# Side-chain swaps in a minibinder against a GS catalytic domain

How can one small protein satisfy both a greasy helical surface and the exposed backbone of a strand? The first calls for side chains that fit closely and exclude water, the second for well-aligned hydrogen bonds. This site, on a GS catalytic domain-containing protein from Dikarya, presents both, bordered by loops and charged residues.

The target sequence is: MAKPRENLPGNSGHMHVSLCDPDTNQNLFARSEPDPNAPYEDIKHLSDLGRHFLAGLIEGLPDVMPIFAPTINSYKRLVENFWAPVTVSWGLEHRAASIRLIAPPTASPKSTRFEVRVPGADTNPYLVLATILALGWRGVEKKLEIPIPPLGKGEDVGGASDKGVRLAKSLREATEKFKSKDSIAREVFGDDFVDHFAGTREHELRLWDEAVTDW

The 94-residue starting binder is: GDDDLDDLSDEELERLRVQIRAVIRLLLAAYAKFDTEHDGEDYVIEVNARFDDDDDDDDGDGARSVSVRAEFEGKDDDDDDDDDDYDLRFEVQS

Predicted structure:
Amino acid sequence: MAKPRENLPGNSGHMHVSLCDPDTNQNLFARSEPDPNAPYEDIKHLSDLGRHFLAGLIEGLPDVMPIFAPTINSYKRLVENFWAPVTVSWGLEHRAASIRLIAPPTASPKSTRFEVRVPGADTNPYLVLATILALGWRGVEKKLEIPIPPLGKGEDVGGASDKGVRLAKSLREATEKFKSKDSIAREVFGDDFVDHFAGTREHELRLWDEAVTDW
Amino acid sequence: GDDDLDDLSDEELERLRVQIRAVIRLLLAAYAKFDTEHDGEDYVIEVNARFDDDDDDDDGDGARSVSVRAEFEGKDDDDDDDDDDYDLRFEVQS
Repeated sequence: MAKPRENLPGNSGHMHVSLCDPDTNQNLFARSEPDPNAPYEDIKHLSDLGRHFLAGLIEGLPDVMPIFAPTINSYKRLVENFWAPVTVSWGLEHRAASIRLIAPPTASPKSTRFEVRVPGADTNPYLVLATILALGWRGVEKKLEIPIPPLGKGEDVGGASDKGVRLAKSLREATEKFKSKDSIAREVFGDDFVDHFAGTREHELRLWDEAVTDW
Repeated sequence: GDDDLDDLSDEELERLRVQIRAVIRLLLAAYAKFDTEHDGEDYVIEVNARFDDDDDDDDGDGARSVSVRAEFEGKDDDDDDDDDDYDLRFEVQS
């Protein structure tokens, strides 16, 4: 198991994820031939597994924000990087999107992957990866369809999709969503984990409130 | 072989499901044991896990595995490469 590197104060910590068959080296998100019936050009080269995985990421992201943005300062980073308001968004090679698809024609099939651009340097990367896999695989199990169009021309501002669910603007809001009874986080991680992790975020909020009040 | 890249059989999906769930458990165990932080630098997580199936103890290819490898991009997020060898892989072993 690899150790994380000790580094300078950071900003982004985007995570690239793909699934590959280690025996054949085949990328499970890649499609062998472009899909002439794809509902969006962005996913012509994305496999059905990859489409369901992406749908899972899109649907789940609003409910797992404290994992990707675990500190009060995380939300300053999101505003600065994505322009407020921050929404769920995706697109082929869209660096402003919450979820960037990397795929043909701009990448090779074996490089097909998602870059989740919400996590920052303040995250635990093991938990971030576990969350991406859990949300994506939930999409595969449920055969979810991608619920919003990719980032488009004209009406989108920065990374904000006018069709995407709005993401929490603060750790307090994110934690309330994460721990709610209907949270997808509870579905994928169970109540014990969610209650515990939410408690750590509530403790962070209390420490911040106390520091501001004492000042 | 190479199963259809666009479509997996029910059997292949179930094996992948088992492997993905095993990877998630290993990652959560790693999280619980290590308070890991990173700060703007590129960072590779490699998890090797293989499904341990006691039903078939002398068949080496009975335990199909999946590689998941993740990379965190750091402060300077200008990875424009459509390259080539930027696939993430790891095997799952429970």

All structures and outcomes here are computed predictions, and none is a laboratory measurement. Each trial is compared with the parent sequence, meaning the best design so far.

## E41Q and R69M

Suppose E41Q and R69M are introduced into the binder. What happens to binding? It is predicted to stay put, so the parent sequence stands.

Binder E41, in a loop, has no stable contact, and glutamine only grazes target M1. On the binder's second strand, R69 brushes target H16, while M69 forms a backbone hydrogen bond with target S18. Such a bond uses main-chain atoms and needs no particular side chain.

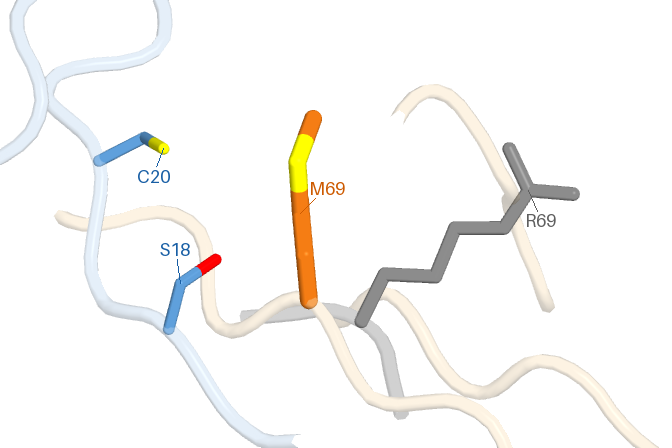
R69M near target S18 and C20, with the old side chain gray, the new one orange and target residues blue. Dashes in these pictures mark polar contacts in a single prediction; the text goes by what most predictions agree on, which may be fewer bonds.

## E41S and I45M

Would a variant with E41S and I45M beat the parent sequence? Probably not; they are predicted to be even, and neither swap is kept.

Binder position 41 stays out of steady contact. I45, on the binder's first strand, rests against target P125 and Y126; the more flexible methionine loses both as the pose shifts. The contacts do not explain why this costs so little.

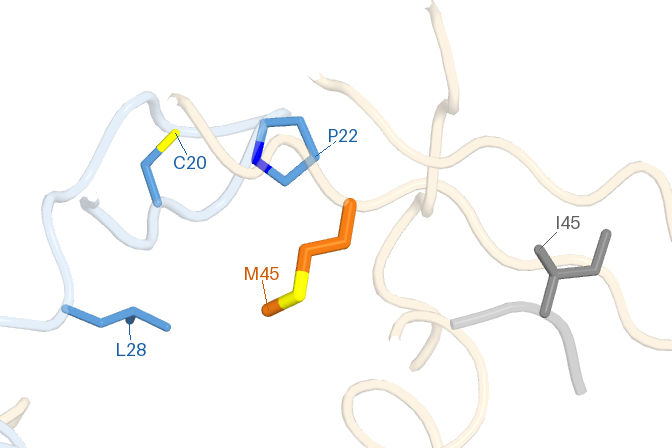
I45M, with the old binder laid onto the new pose, and target C20, P22 and L28.

## R17E and D87N

Does the variant with R17E and D87N gain or lose affinity? Neither; predicted affinity is about unchanged, and the parent sequence stays.

R17, on the binder's first helix, lies against target W137 and forms a salt bridge with target E141. Glutamate keeps the tryptophan contact but brings like charges together, and the pose shifts. Binder position 87 has no lasting contact either way. The salt bridge appears dispensable.

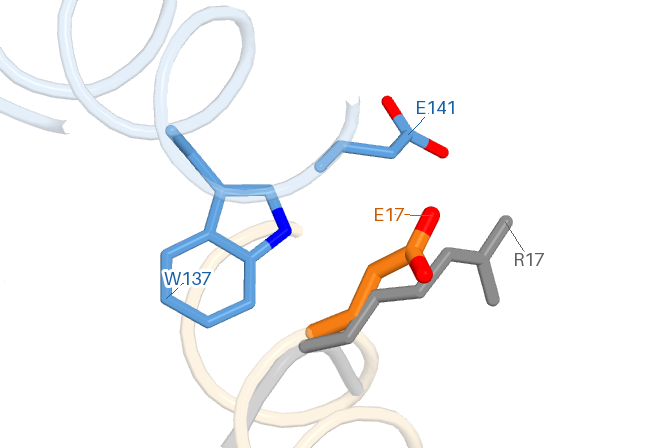
R17E beside target W137 and E141.

## D39I

How does the D39I variant fare against the target? It fares better in the prediction and becomes the parent sequence.

Binder D39, in a loop, has no steady partner, whereas isoleucine packs against target D122. The pose shifts, and binder F34 settles against target N124 and P125, though binder L27 leaves target Y126. Removing a negative charge near a target aspartate plausibly helps, as may the new packing.

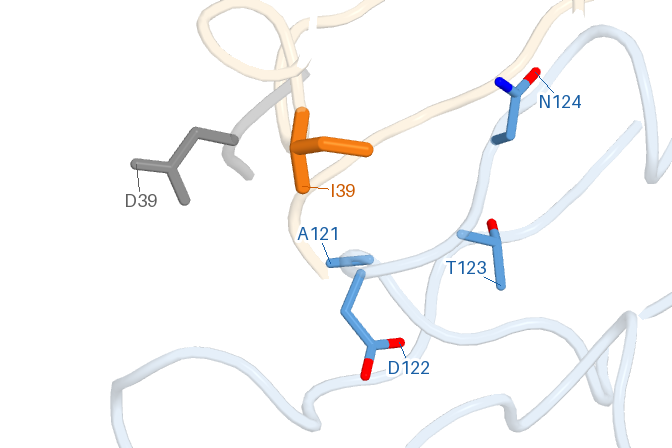
D39I, with the old binder laid onto the new pose, and target A121, D122, T123 and N124.

## Y31D and A70Y

Do Y31D and A70Y improve affinity? No, predicted affinity drops sharply, and both are discarded.

In the parent sequence, Y31 on the binder's first helix covers target N124 and L127, and A70 on its second strand fits against target V17 and L129. The variant cannot be placed on the target with confidence. Aspartate may strip away useful packing, or tyrosine may crowd a small space; the trial cannot separate the two.

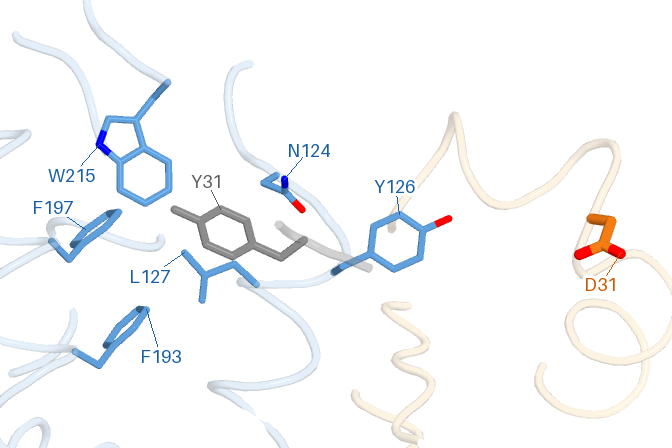
Y31D laid onto the earlier design's pose, with target N124, Y126, L127, F193, F197 and W215.

## L13P and K75Q

Do L13P and K75Q favour or disfavour binding? They are predicted to disfavour it and are dropped.

Binder L13 lightly touches target L49, W137, V140 and K143, while proline holds none of them. In a binder loop, Q75 sits more firmly against target S12 than lysine does. Binder R17 also loses target W137, and binder A70 loses target V17. Proline lacks the backbone NH used in helical hydrogen bonds, so a disturbed first helix is a plausible, unproven cause.

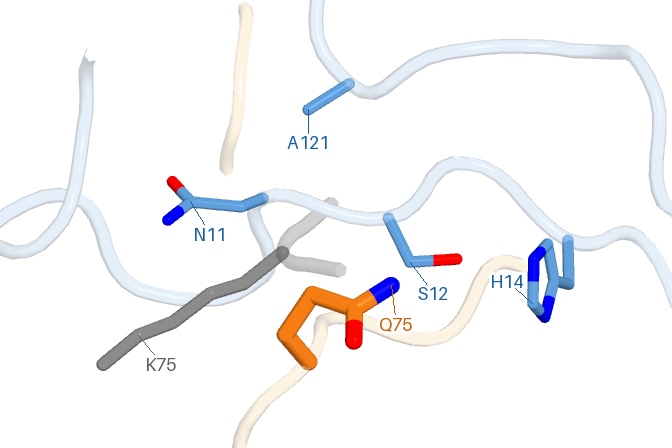
K75Q with target N11, S12, H14 and A121.

## A70D and G74W

What happens to binding with A70D and G74W? It is predicted to decrease, so the parent sequence remains.

Binder A70 gives up its fit against target V17 and L129, and aspartate merely skims target Y126. Loop residue G74 of the binder brushes target A121, whereas tryptophan leans on target L8 in a different pose. A charge among hydrophobic side chains is probably costly, but replacing a flexible glycine with a bulky ring could also be responsible.

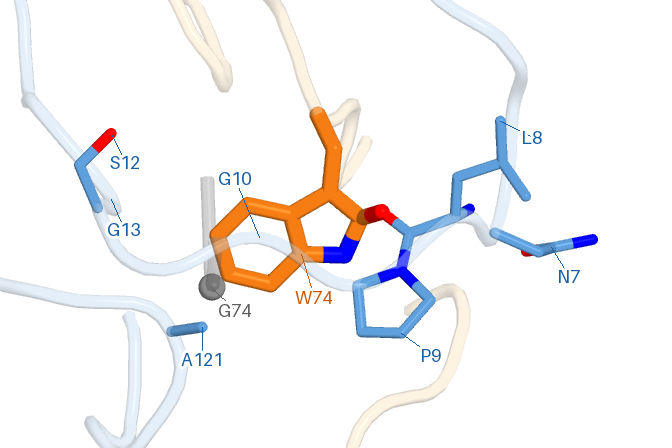
G74W, with the old binder laid onto the new pose, and target N7, L8, P9, G10, S12, G13 and A121.

## L5A and D81M

Would a variant with L5A and D81M outdo the parent sequence? Most likely, yes; it is predicted to bind better, and both swaps carry forward.

Both sit in binder loops. L5 packs against target Q26, while alanine only grazes target S32. D81 has a faint contact with target R95, and methionine has no steady one. These contacts do not account for the gain, and neither swap can be credited alone.

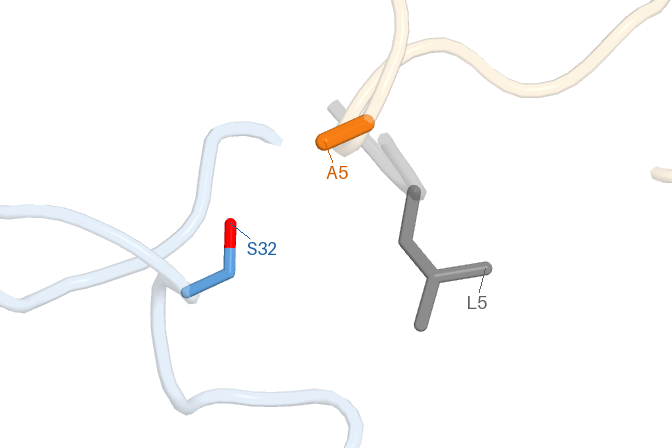
L5A, with the old binder laid onto the new pose, and target S32.

## V68D and D80F

Does the variant with V68D and D80F gain or lose affinity? It loses a great deal of predicted affinity and is set aside.

V68, on the binder's second strand, nestles among target L19, L129 and L133, and aspartate keeps none of them. In a binder loop, D80F removes a salt bridge with target R95 and adds no stable contact. The pose shifts, and binder I39 loses target D122. Charging a leucine-lined site is the likelier problem, though the lost bridge may contribute.

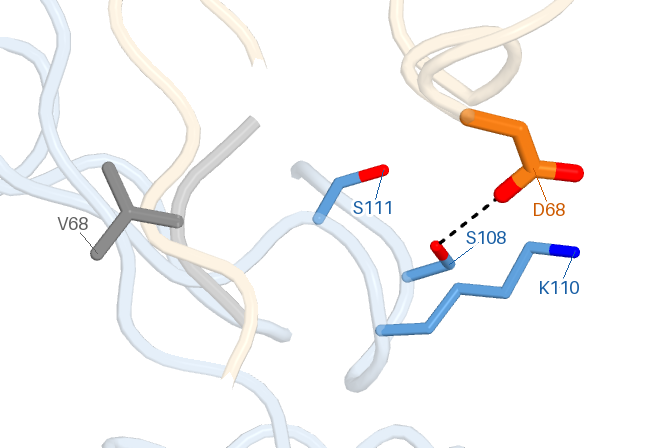
V68D, with the old binder laid onto the new pose, and target S108, K110 and S111.

## S67L

How does S67L compare with the parent sequence? It fares about equally in the prediction and is not adopted.

At this position on the binder's second strand, serine and leucine both bond to the backbone of target C20 and pack against target C20 and P22. Binder R17 gains a salt bridge with target E141, to little apparent effect. The main chain probably matters more here than the side chain.

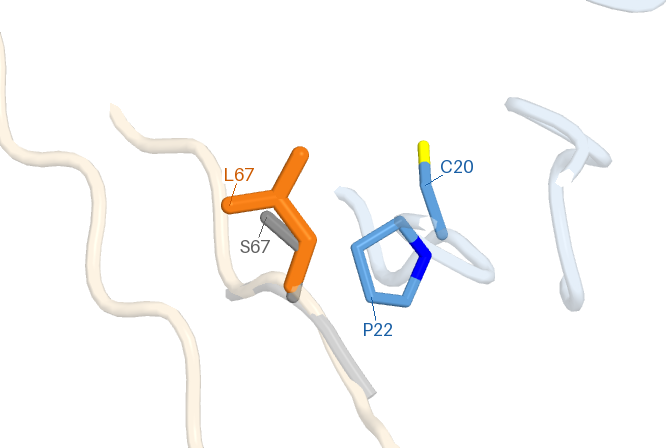
S67L beside target C20 and P22.

## L27A

Does L27A improve affinity? No, predicted affinity drops, and the leucine stays.

From the binder's first helix, L27 reaches target L129 and A130, but alanine reaches only A130. Binder V23 picks up target L133 and binder R17 bridges to target E141, without making up the loss. The shorter side chain probably leaves a hydrophobic gap.

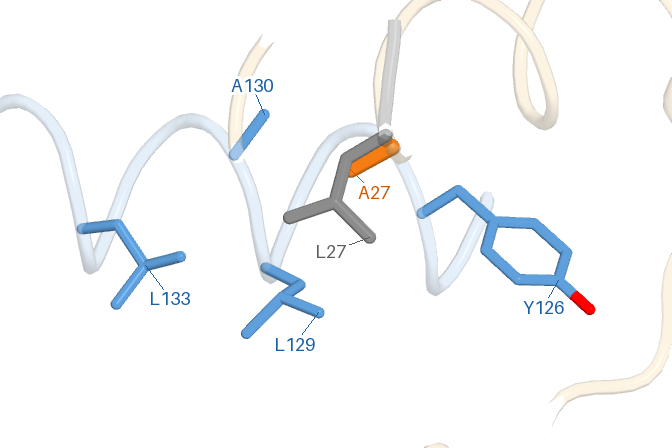
L27A with target Y126, L129, A130 and L133.

## V66A and V68Y

Do V66A and V68Y favour or disfavour binding? They are predicted to disfavour it strongly, and neither is retained.

On the binder's second strand, V66 contacts target L19, and V68 contacts target L19, L129 and L133. Neither replacement holds a steady contact. The pose shifts, and binder S67 loses its backbone bond to target C20. Together with V68D, this suggests that position 68 needs a compact hydrophobic residue, although both trials include a second swap.

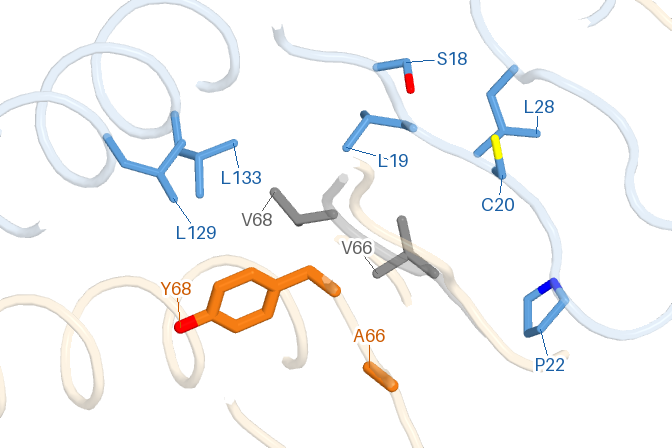
V68Y and V66A with target S18, L19, C20, P22, L28, L129 and L133.

## F34Q

What happens to binding when F34Q is introduced? It is predicted to decrease, so phenylalanine is kept.

The ring of binder F34 extends from a loop across target N124, P125 and Y126. Glutamine loses this patch, the pose shifts, and binder I45 and V66 part from target L129 and L19, respectively. A flat, nonpolar ring probably suits the proline and tyrosine surfaces better than a flexible amide does.

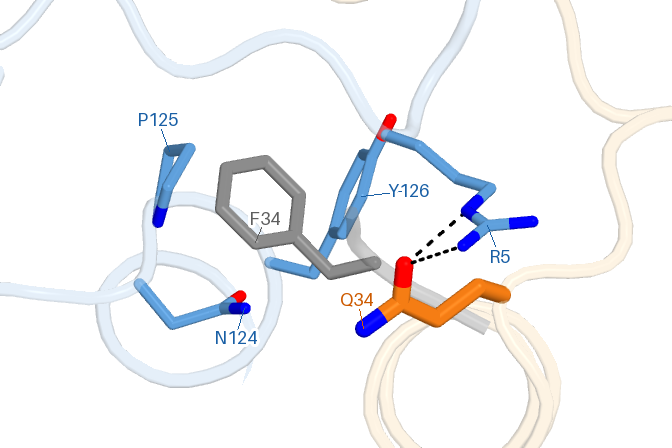
F34Q with target R5, N124, P125 and Y126.

## V66L and S67L

Would a variant with V66L and S67L beat the parent sequence? Most likely, yes; predicted binding improves, and it becomes the new parent sequence.

Binder V66 packs against target L19, whereas leucine spreads lighter contacts over target L19, C20, P22 and L28. Binder L67 preserves serine's contacts. Elsewhere, binder L27 and L88 gain target Y126, while binder R50 loses a salt bridge with target D23. Since S67L alone changes little, the gain points to V66L, by itself or with its neighbour, perhaps through better seating of the strand.

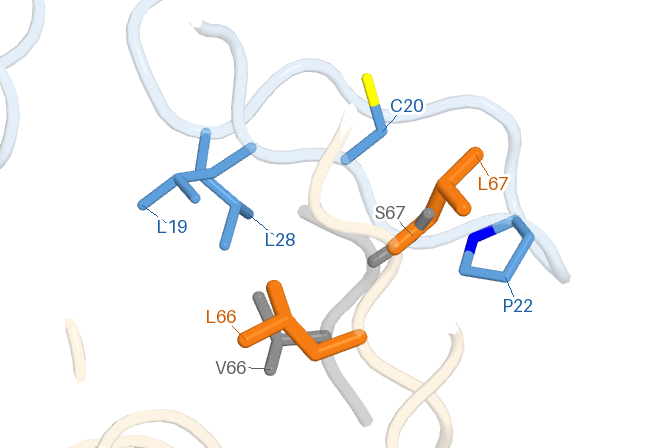
S67L and V66L with target L19, C20, P22 and L28.

## L13R and E71T

Does the variant with L13R and E71T gain or lose affinity? Neither; predicted affinity holds roughly level, and the parent sequence stays.

Binder L13 brushes target W137, V140 and K143. Arginine hydrogen-bonds to the backbone of target V140 but brings positive charge near target K143, effects that may cancel. Binder T71 keeps glutamate's backbone bond to target H16. Unlike proline, arginine suits a helix, which may explain its tolerance at position 13.

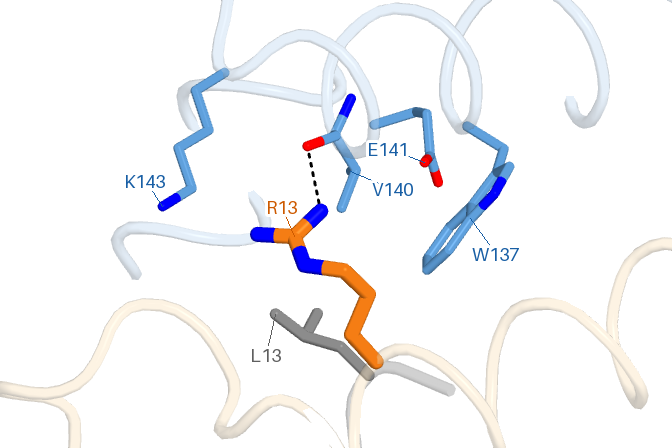
L13R with target W137, V140, E141 and K143.

## The resulting design

The best design overall carries L5A, D39I, V66L, S67L and D81M. It is predicted to bind far better than the starting binder, with a confidently modelled interface.

Its sequence is: GDDDADDLSDEELERLRVQIRAVIRLLLAAYAKFDTEHIGEDYVIEVNARFDDDDDDDDGDGARSLLVRAEFEGKDDDDDMDDDDYDLRFEVQS

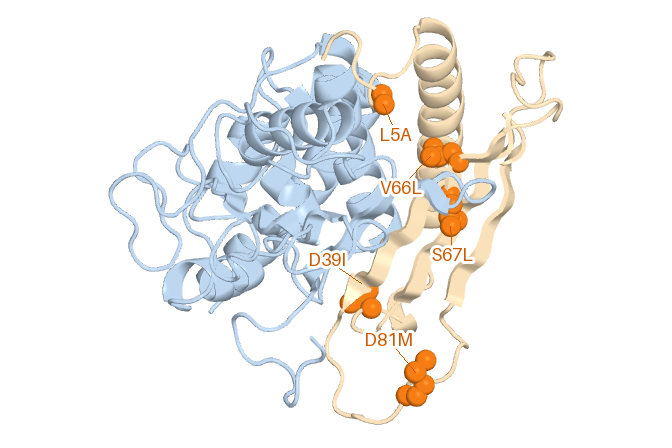
The whole final complex, with the target pale blue, the binder pale orange and side chains that differ from the start as orange spheres.

## What this target wants from a binder

The predictions favour hydrophobic cover over target L19 and the helix spanning target P125 to A134. Single swaps support leucine over alanine at binder position 27, phenylalanine over glutamine at 34, and isoleucine over aspartate at 39, beside target D122. Paired swaps suggest keeping an aromatic residue at binder position 31, leucine at 66, a compact hydrophobe at 68 and a small residue at 70.

The binder's second strand pairs with the target's backbone between G13 and C20. Binder positions 67, 69 and 71 contribute main-chain bonds and accept the side chains tried, while the salt bridge from binder R17 appears optional.

The predictions argue against charge or large rings at binder positions 68 and 70, aspartate at 31, and proline in the first helix, although each of these is tested only alongside another swap.